The target is a tail protein from an unclassified Caudoviricetes phage: METKVKFVEMMSRLLDTDNIYYEMIPEDNKIFPAFAYIFDDQQSTNEIKGSPQNQLILVSFDIATKSVDDLDAIQCKLLSLSGKRNRWFQLVQVVSQADGGTNIETQGDIVTALASITLYS

The starting design is an 87-residue minibinder: SALARLAEIQARKDAVLARLADDPEFQELRKSVNYQAYKMKINHFLGRLEASTDPAERDRLARYTEKVIRAFIRYIKKKLLPGQANQ

Folding the sequences together gives this model.
């Protein structure tokens, strides 16, 4: 719960946008860049009772933009978080980034990518 | 096991996709940003699972990938089969 709020605040500030959605980008969205995220489940990852501890949280971050130049700028900003502590998390790792090709062939192409992120809180 | 559950949900996904293969509304859905994002995400994490030799990492990837595939199936059913969402 708090982790999702911290993540969205961090990304919103980094990317200077509120166009960040849980799970998927709204189908009627016309504003780009647009983003979506999915967290792994934060179920019992250890047996240490009663104490909140550092947790490893896997999150995917979908990126949809209208240009490769915008995608490059976004990816650079994401990399600027990697390997660092900040006010929200003890460590953020951008583990990998994968570009999706455009399968939207005929209209203004949307450029997509995926960032695989690990959060240590 | 997380691997067994992943295999089961992958088979369910394949069955849903096979049932819709010739549906014109499905052909339009495949072009959407969200469909492509799910496809890319599933392929990416399956690839990471195949490459991983760490049992703890494999377990996390398997559970996460299952969650993504369930979300993908839900998305498809919501868009194309709204009367079946409660079945």

Binder helices 3 and 4 lie across target strands bearing Ile38, Leu58, Ser60, Asp62, Leu114 and Ser116, and reach loops carrying the acidic Glu23, Glu27 and Asp41. All structures and binding effects described here are computed predictions, not measurements. Each round makes replacements in the parent sequence, the best binder so far.

Round 1 tries K67G+R74M in helix 4. Lys67 hydrogen-bonds to the target's Phe39 backbone and forms a salt bridge with Asp41, while Arg74 pairs with target Glu23. The variant ranks worse. Its pose is too uncertain to read, though removing positive charges beside acidic partners is a plausible cause.

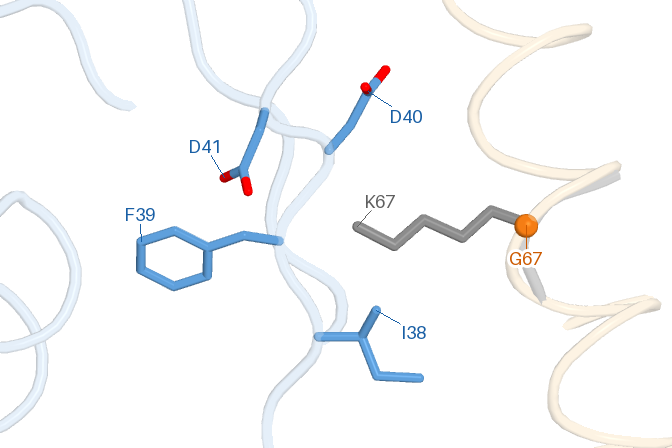
K67G near target Ile38, Phe39, Asp40 and Asp41, with the old side chain gray, the new one orange and target residues blue. Throughout, dashed lines are the polar contacts of just the one model drawn; the text follows the consensus of the predictions, so the two can differ.

Round 2 tests Q36R+M40L in helix 3. Gln36 hydrogen-bonds to target Asn103, and Met40 rests against target Thr112, Ala113 and Leu114. The modelled interface improves greatly, and both replacements are kept. Arg36 reaches the target's Thr106 and Ile110 backbone, while Leu40 trades Thr112 for Asp99 and Gly100. Either may fit this edge of the site more snugly.

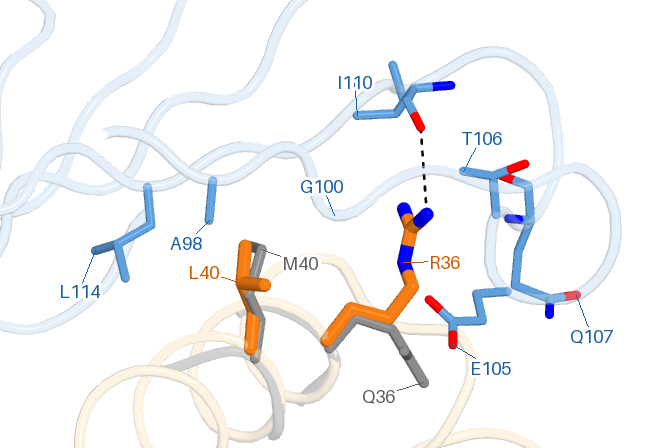
Q36R+M40L with target Ala98, Gly100, Thr106, Ile110 and Leu114.

Round 3 makes K39M, at a helix 3 position with no lasting target contact. Predicted binding is essentially unchanged, and the parent sequence stays. Methionine finds no partner either.

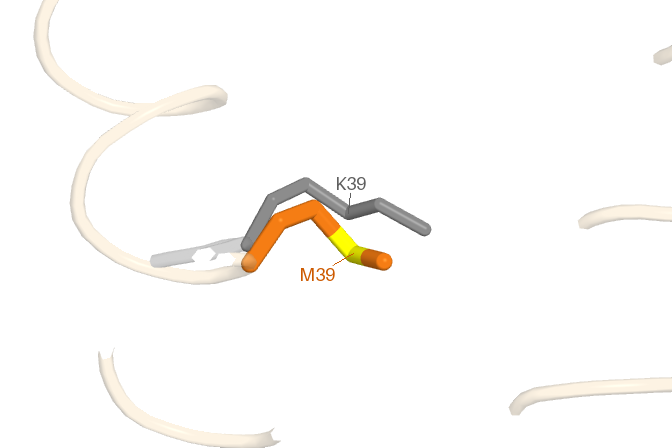
K39M, with no target residue close enough to draw.

In round 4, I9V shortens a helix 1 side chain that makes no steady contact with the target. The variant ranks about level and is not adopted. Val9 likewise stays out of the interface.

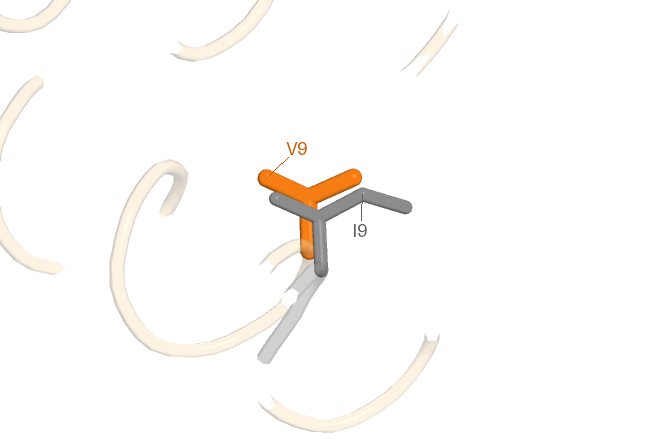
I9V, with no target residue within drawing range.

Round 5 introduces F45Y in helix 3, where Phe45 lies against target Ser60. This is a better predicted binder and becomes the parent sequence. Tyr45 keeps that contact, and also packs against and hydrogen-bonds to target Ser116. A hydroxyl probably suits this serine-lined patch of strand.

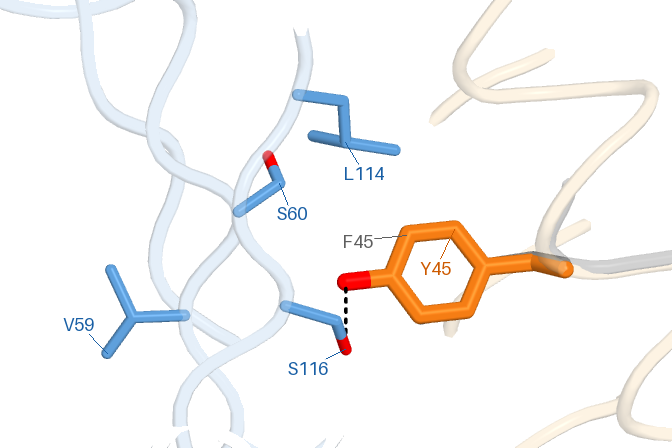
F45Y beside target Ser60, Leu114 and Ser116.

Round 6 combines R36K+Y45F. Here Arg36 hydrogen-bonds to the target backbone at Gly101 and Ile110, and Tyr45 to target Ser116. Predicted binding is much weaker. Lys36 merely leans on target Asn103, and Phe45 loses Ser116. Round 5 already favors tyrosine, but the larger drop suggests that lysine also fails to match arginine's broad hydrogen-bonding head.

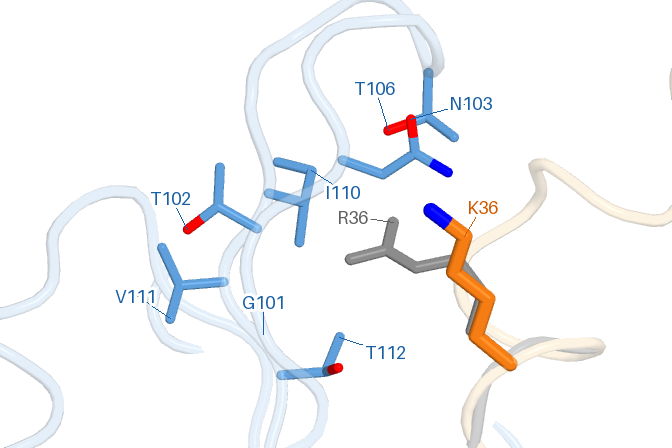
R36K with target Gly101, Thr102, Asn103 and Ile110.

Round 7 pairs K41A+Y45F. Lys41, in helix 3, stretches over target Ile38, Ser60 and Leu114 and forms a salt bridge with Asp62; Tyr45 bonds to target Ser116. The pair is predicted to destabilize the complex severely. Ala41 retains only Leu114, and Phe45 touches Ser116 without bonding to it. Losing the charge pair probably compounds the missing hydroxyl.

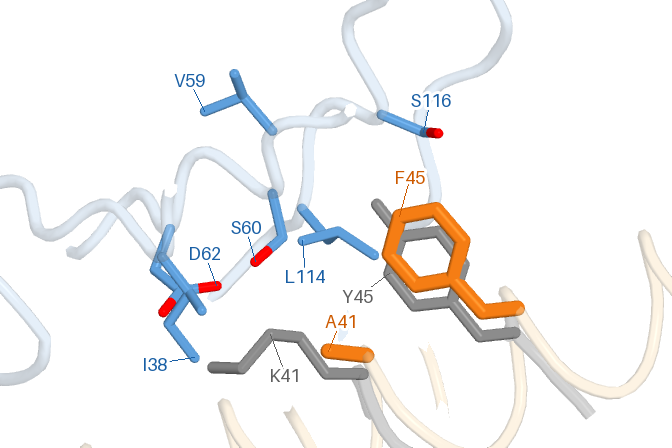
K41A+Y45F among target Ile38, Ser60, Asp62, Leu114 and Ser116.

Round 8 turns to helix 4 with R63N+K67R. Arg63 hydrogen-bonds to target Gln42, and Lys67 engages the target's Phe39 backbone and Asp41. The modelled interface deteriorates. Asn63 hardly reaches Gln42, while Arg67 keeps the backbone bond but loses the salt bridge. Shorter reach at 63 or altered geometry at 67 could be responsible.

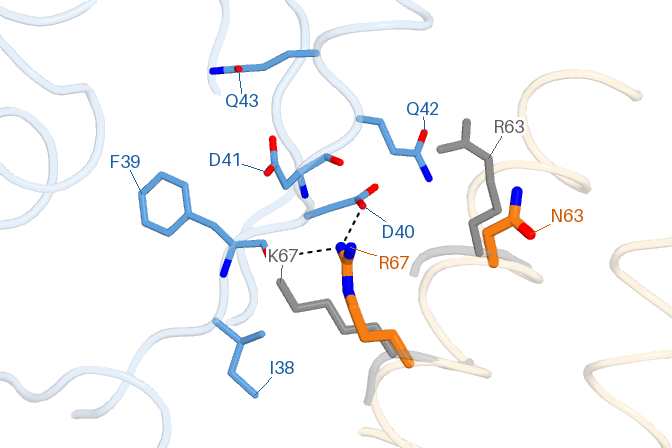
R63N+K67R near target Phe39, Asp41 and Gln42.

In round 9, K67E reverses the charge of the lysine that holds target Phe39 and Asp41. The result is a poorer predicted binder. Glu67 only grazes that stretch, probably because it cannot donate the backbone hydrogen bond and is repelled by target Asp40 and Asp41.

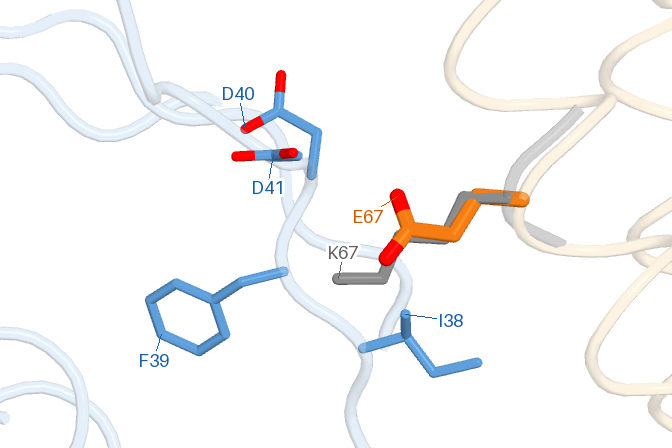
K67E facing target Phe39, Asp40 and Asp41.

Round 10 applies L40M+K79Q. Leu40 covers target Ala98 through Gly100, Ala113 and Leu114, while Lys79 in helix 4 touches target Glu27. The variant ranks better, and both replacements carry forward. Met40 shifts toward target Asn103 and Thr112, Gln79 still touches Glu27, and binder His44 gains a hydrogen bond to target Ser116. Other contacts disappear, so the source of the gain is unclear.

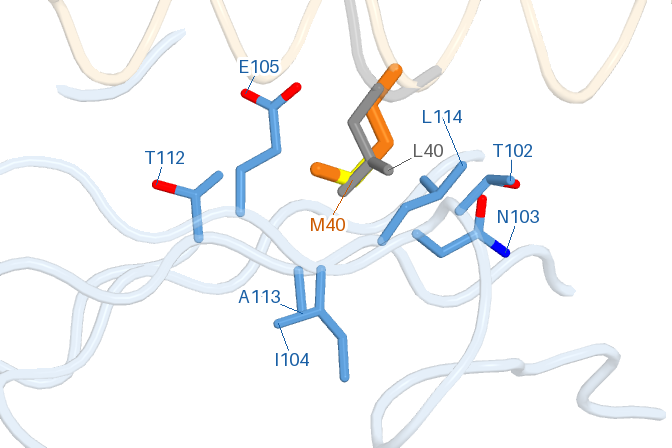
L40M with target Asn103, Thr112, Ala113 and Leu114.

Round 11 brings R30K+A37K. Arg30 in helix 2 has no stable target partner, and Ala37 in helix 3 sits against target Asp62. Predicted binding weakens sharply. Lys30 remains unengaged, yet Lys37 gains a salt bridge with Asp62 and a hydrogen bond to the target's Glu23 backbone. Binder Lys41 loses its packing against Asp62, so the added lysine may crowd an already occupied spot.

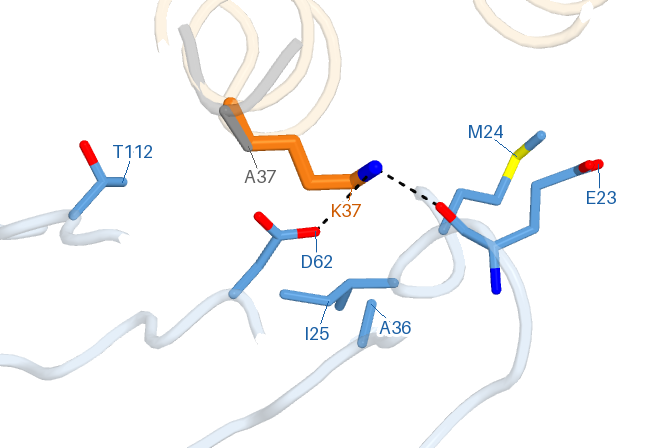
A37K near target Glu23, Met24 and Asp62.

Round 12 examines R36K+M40F. Arg36 now hydrogen-bonds to target Thr112 and the Glu105 backbone, and Met40 contacts target Asn103 and Thr112 through Leu114. The variant ranks far worse. Lys36 forms a salt bridge with Glu105 but loses those hydrogen bonds, and Phe40 moves toward target Ala98 through Gly100, giving up Ala113. Lysine may again be inadequate, or the rigid ring too bulky.

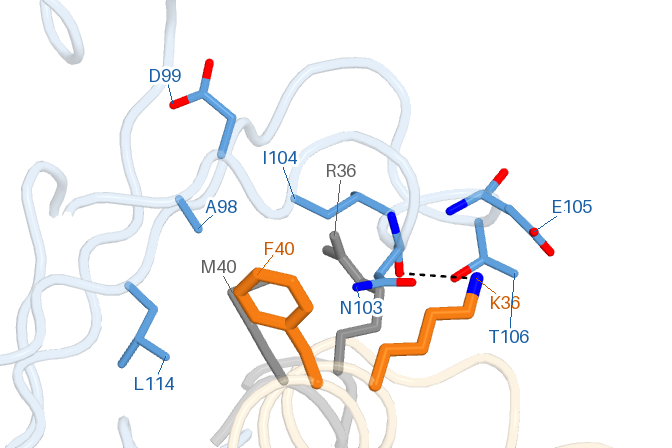
R36K+M40F with target Ala98, Asp99, Asn103, Glu105 and Leu114.

Round 13 tries M40L+Y64F. Met40 sits by target Thr112 through Leu114. Tyr64, in helix 4, covers target Ile38 through Asp40 and Leu58, and hydrogen-bonds to Ser60 and the Ile38 backbone. The pair is predicted to stabilize the complex and joins the parent sequence. Leu40 regains its earlier contacts, and Phe64 covers the same patch without hydrogen bonds, suggesting that the ring matters more than the hydroxyl. Leucine and methionine have each been part of a gain at 40, so neither is clearly superior.

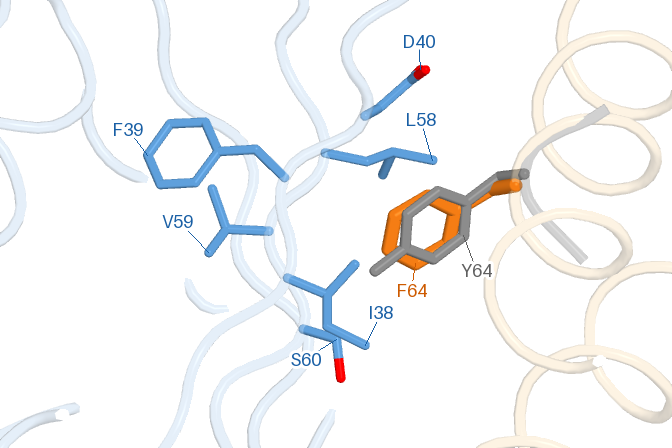
Y64F over target Ile38, Phe39, Leu58 and Ser60.

Round 14 tests N34V+Q79R. Asn34 in helix 3 contacts target Met24 and hydrogen-bonds to Glu27 and the Ile25 backbone; Gln79 also touches Glu27. Predicted binding is weaker. Val34 keeps only Met24, while Arg79 forms a salt bridge with Glu27. That new pair may not compensate for asparagine's lost hydrogen bonds.

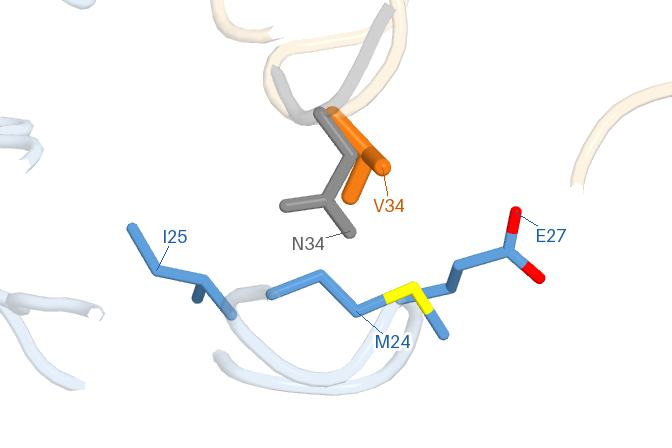
N34V beside target Met24, Ile25 and Glu27.

Round 15 makes R60L+F64V in helix 4. Arg60 lies along target Leu56 and Leu58, and Phe64 spans target Ile38 through Asp40, Leu58 and Ser60. The modelled interface deteriorates badly. Leu60 retains both leucines and adds Asp40, but Val64 reaches only Leu58. Lost coverage at 64 is the likelier cause.

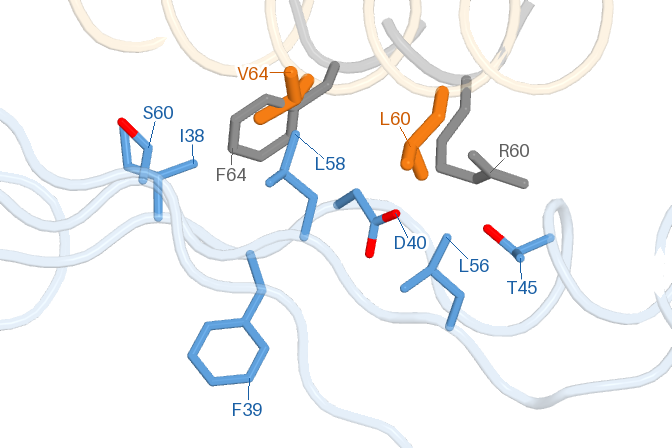
R60L+F64V with target Ile38, Asp40, Leu56 and Leu58.

Round 16 combines F64L+R74F, replacing the ring over target Ile38 through Asp40, Leu58 and Ser60, and the arginine paired with target Glu23. This is a poorer predicted binder. Leu64 touches just Ile38 and Leu58, and Phe74 finds no steady partner. Reduced packing and the missing salt bridge may both contribute.

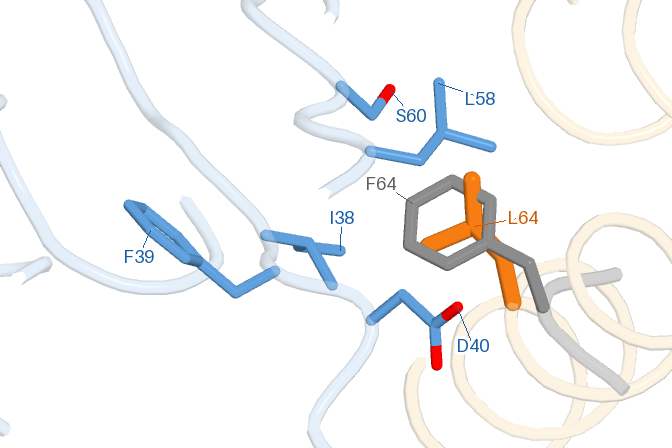
F64L near target Ile38, Phe39, Leu58 and Ser60.

Round 17 makes R30H, where the helix 2 arginine has no persistent target contact. The ranking barely moves, and the parent sequence stands. His30 is equally unengaged, which suggests that round 11's decline came mainly from A37K.

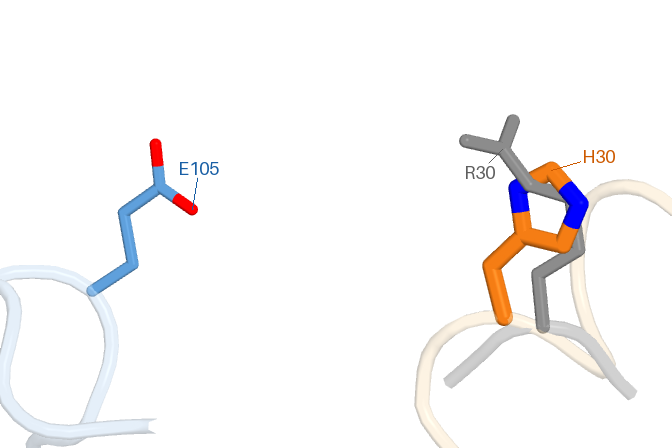
R30H with target Glu105.

The best design overall comes from round 13, carries Q36R+M40L+F45Y+Y64F+K79Q, and is a far better predicted binder than the start, with a confidently modelled interface: SALARLAEIQARKDAVLARLADDPEFQELRKSVNYRAYKLKINHYLGRLEASTDPAERDRLARFTEKVIRAFIRYIKKQLLPGQANQ

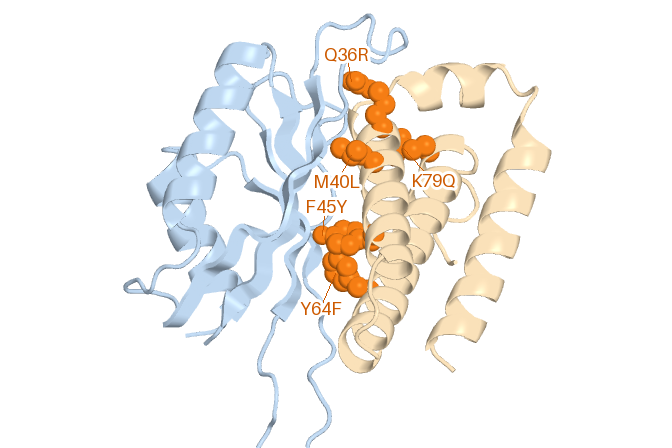
The final complex, with the target pale blue, the binder pale orange and side chains that differ from the start as orange spheres.

Against this target, the predictions favor a packed center on the strands with polar anchors around it. Binder position 64 is best served by an aromatic ring over target Ile38 and Leu58, position 40 by leucine or methionine against target Ala113 and Leu114, and position 45 by a tyrosine that bonds to target Ser116. Arginine at 36 and asparagine at 34 supply hydrogen bonds to the flanking loops. Binder Lys41, Lys67 and Arg74 complement target Asp62, Asp41 and Glu23, respectively.

The predictions disfavor an acid at binder position 67 and phenylalanine at 45. On evidence from paired replacements, they also discourage smaller aliphatic residues at 64, lysine at 36 or 37, a ring at 40, and stripping away the polar anchors. A new salt bridge does not guarantee a predicted gain, and the replacements tried alone at positions 9, 30 and 39, which lack target contacts, make little difference.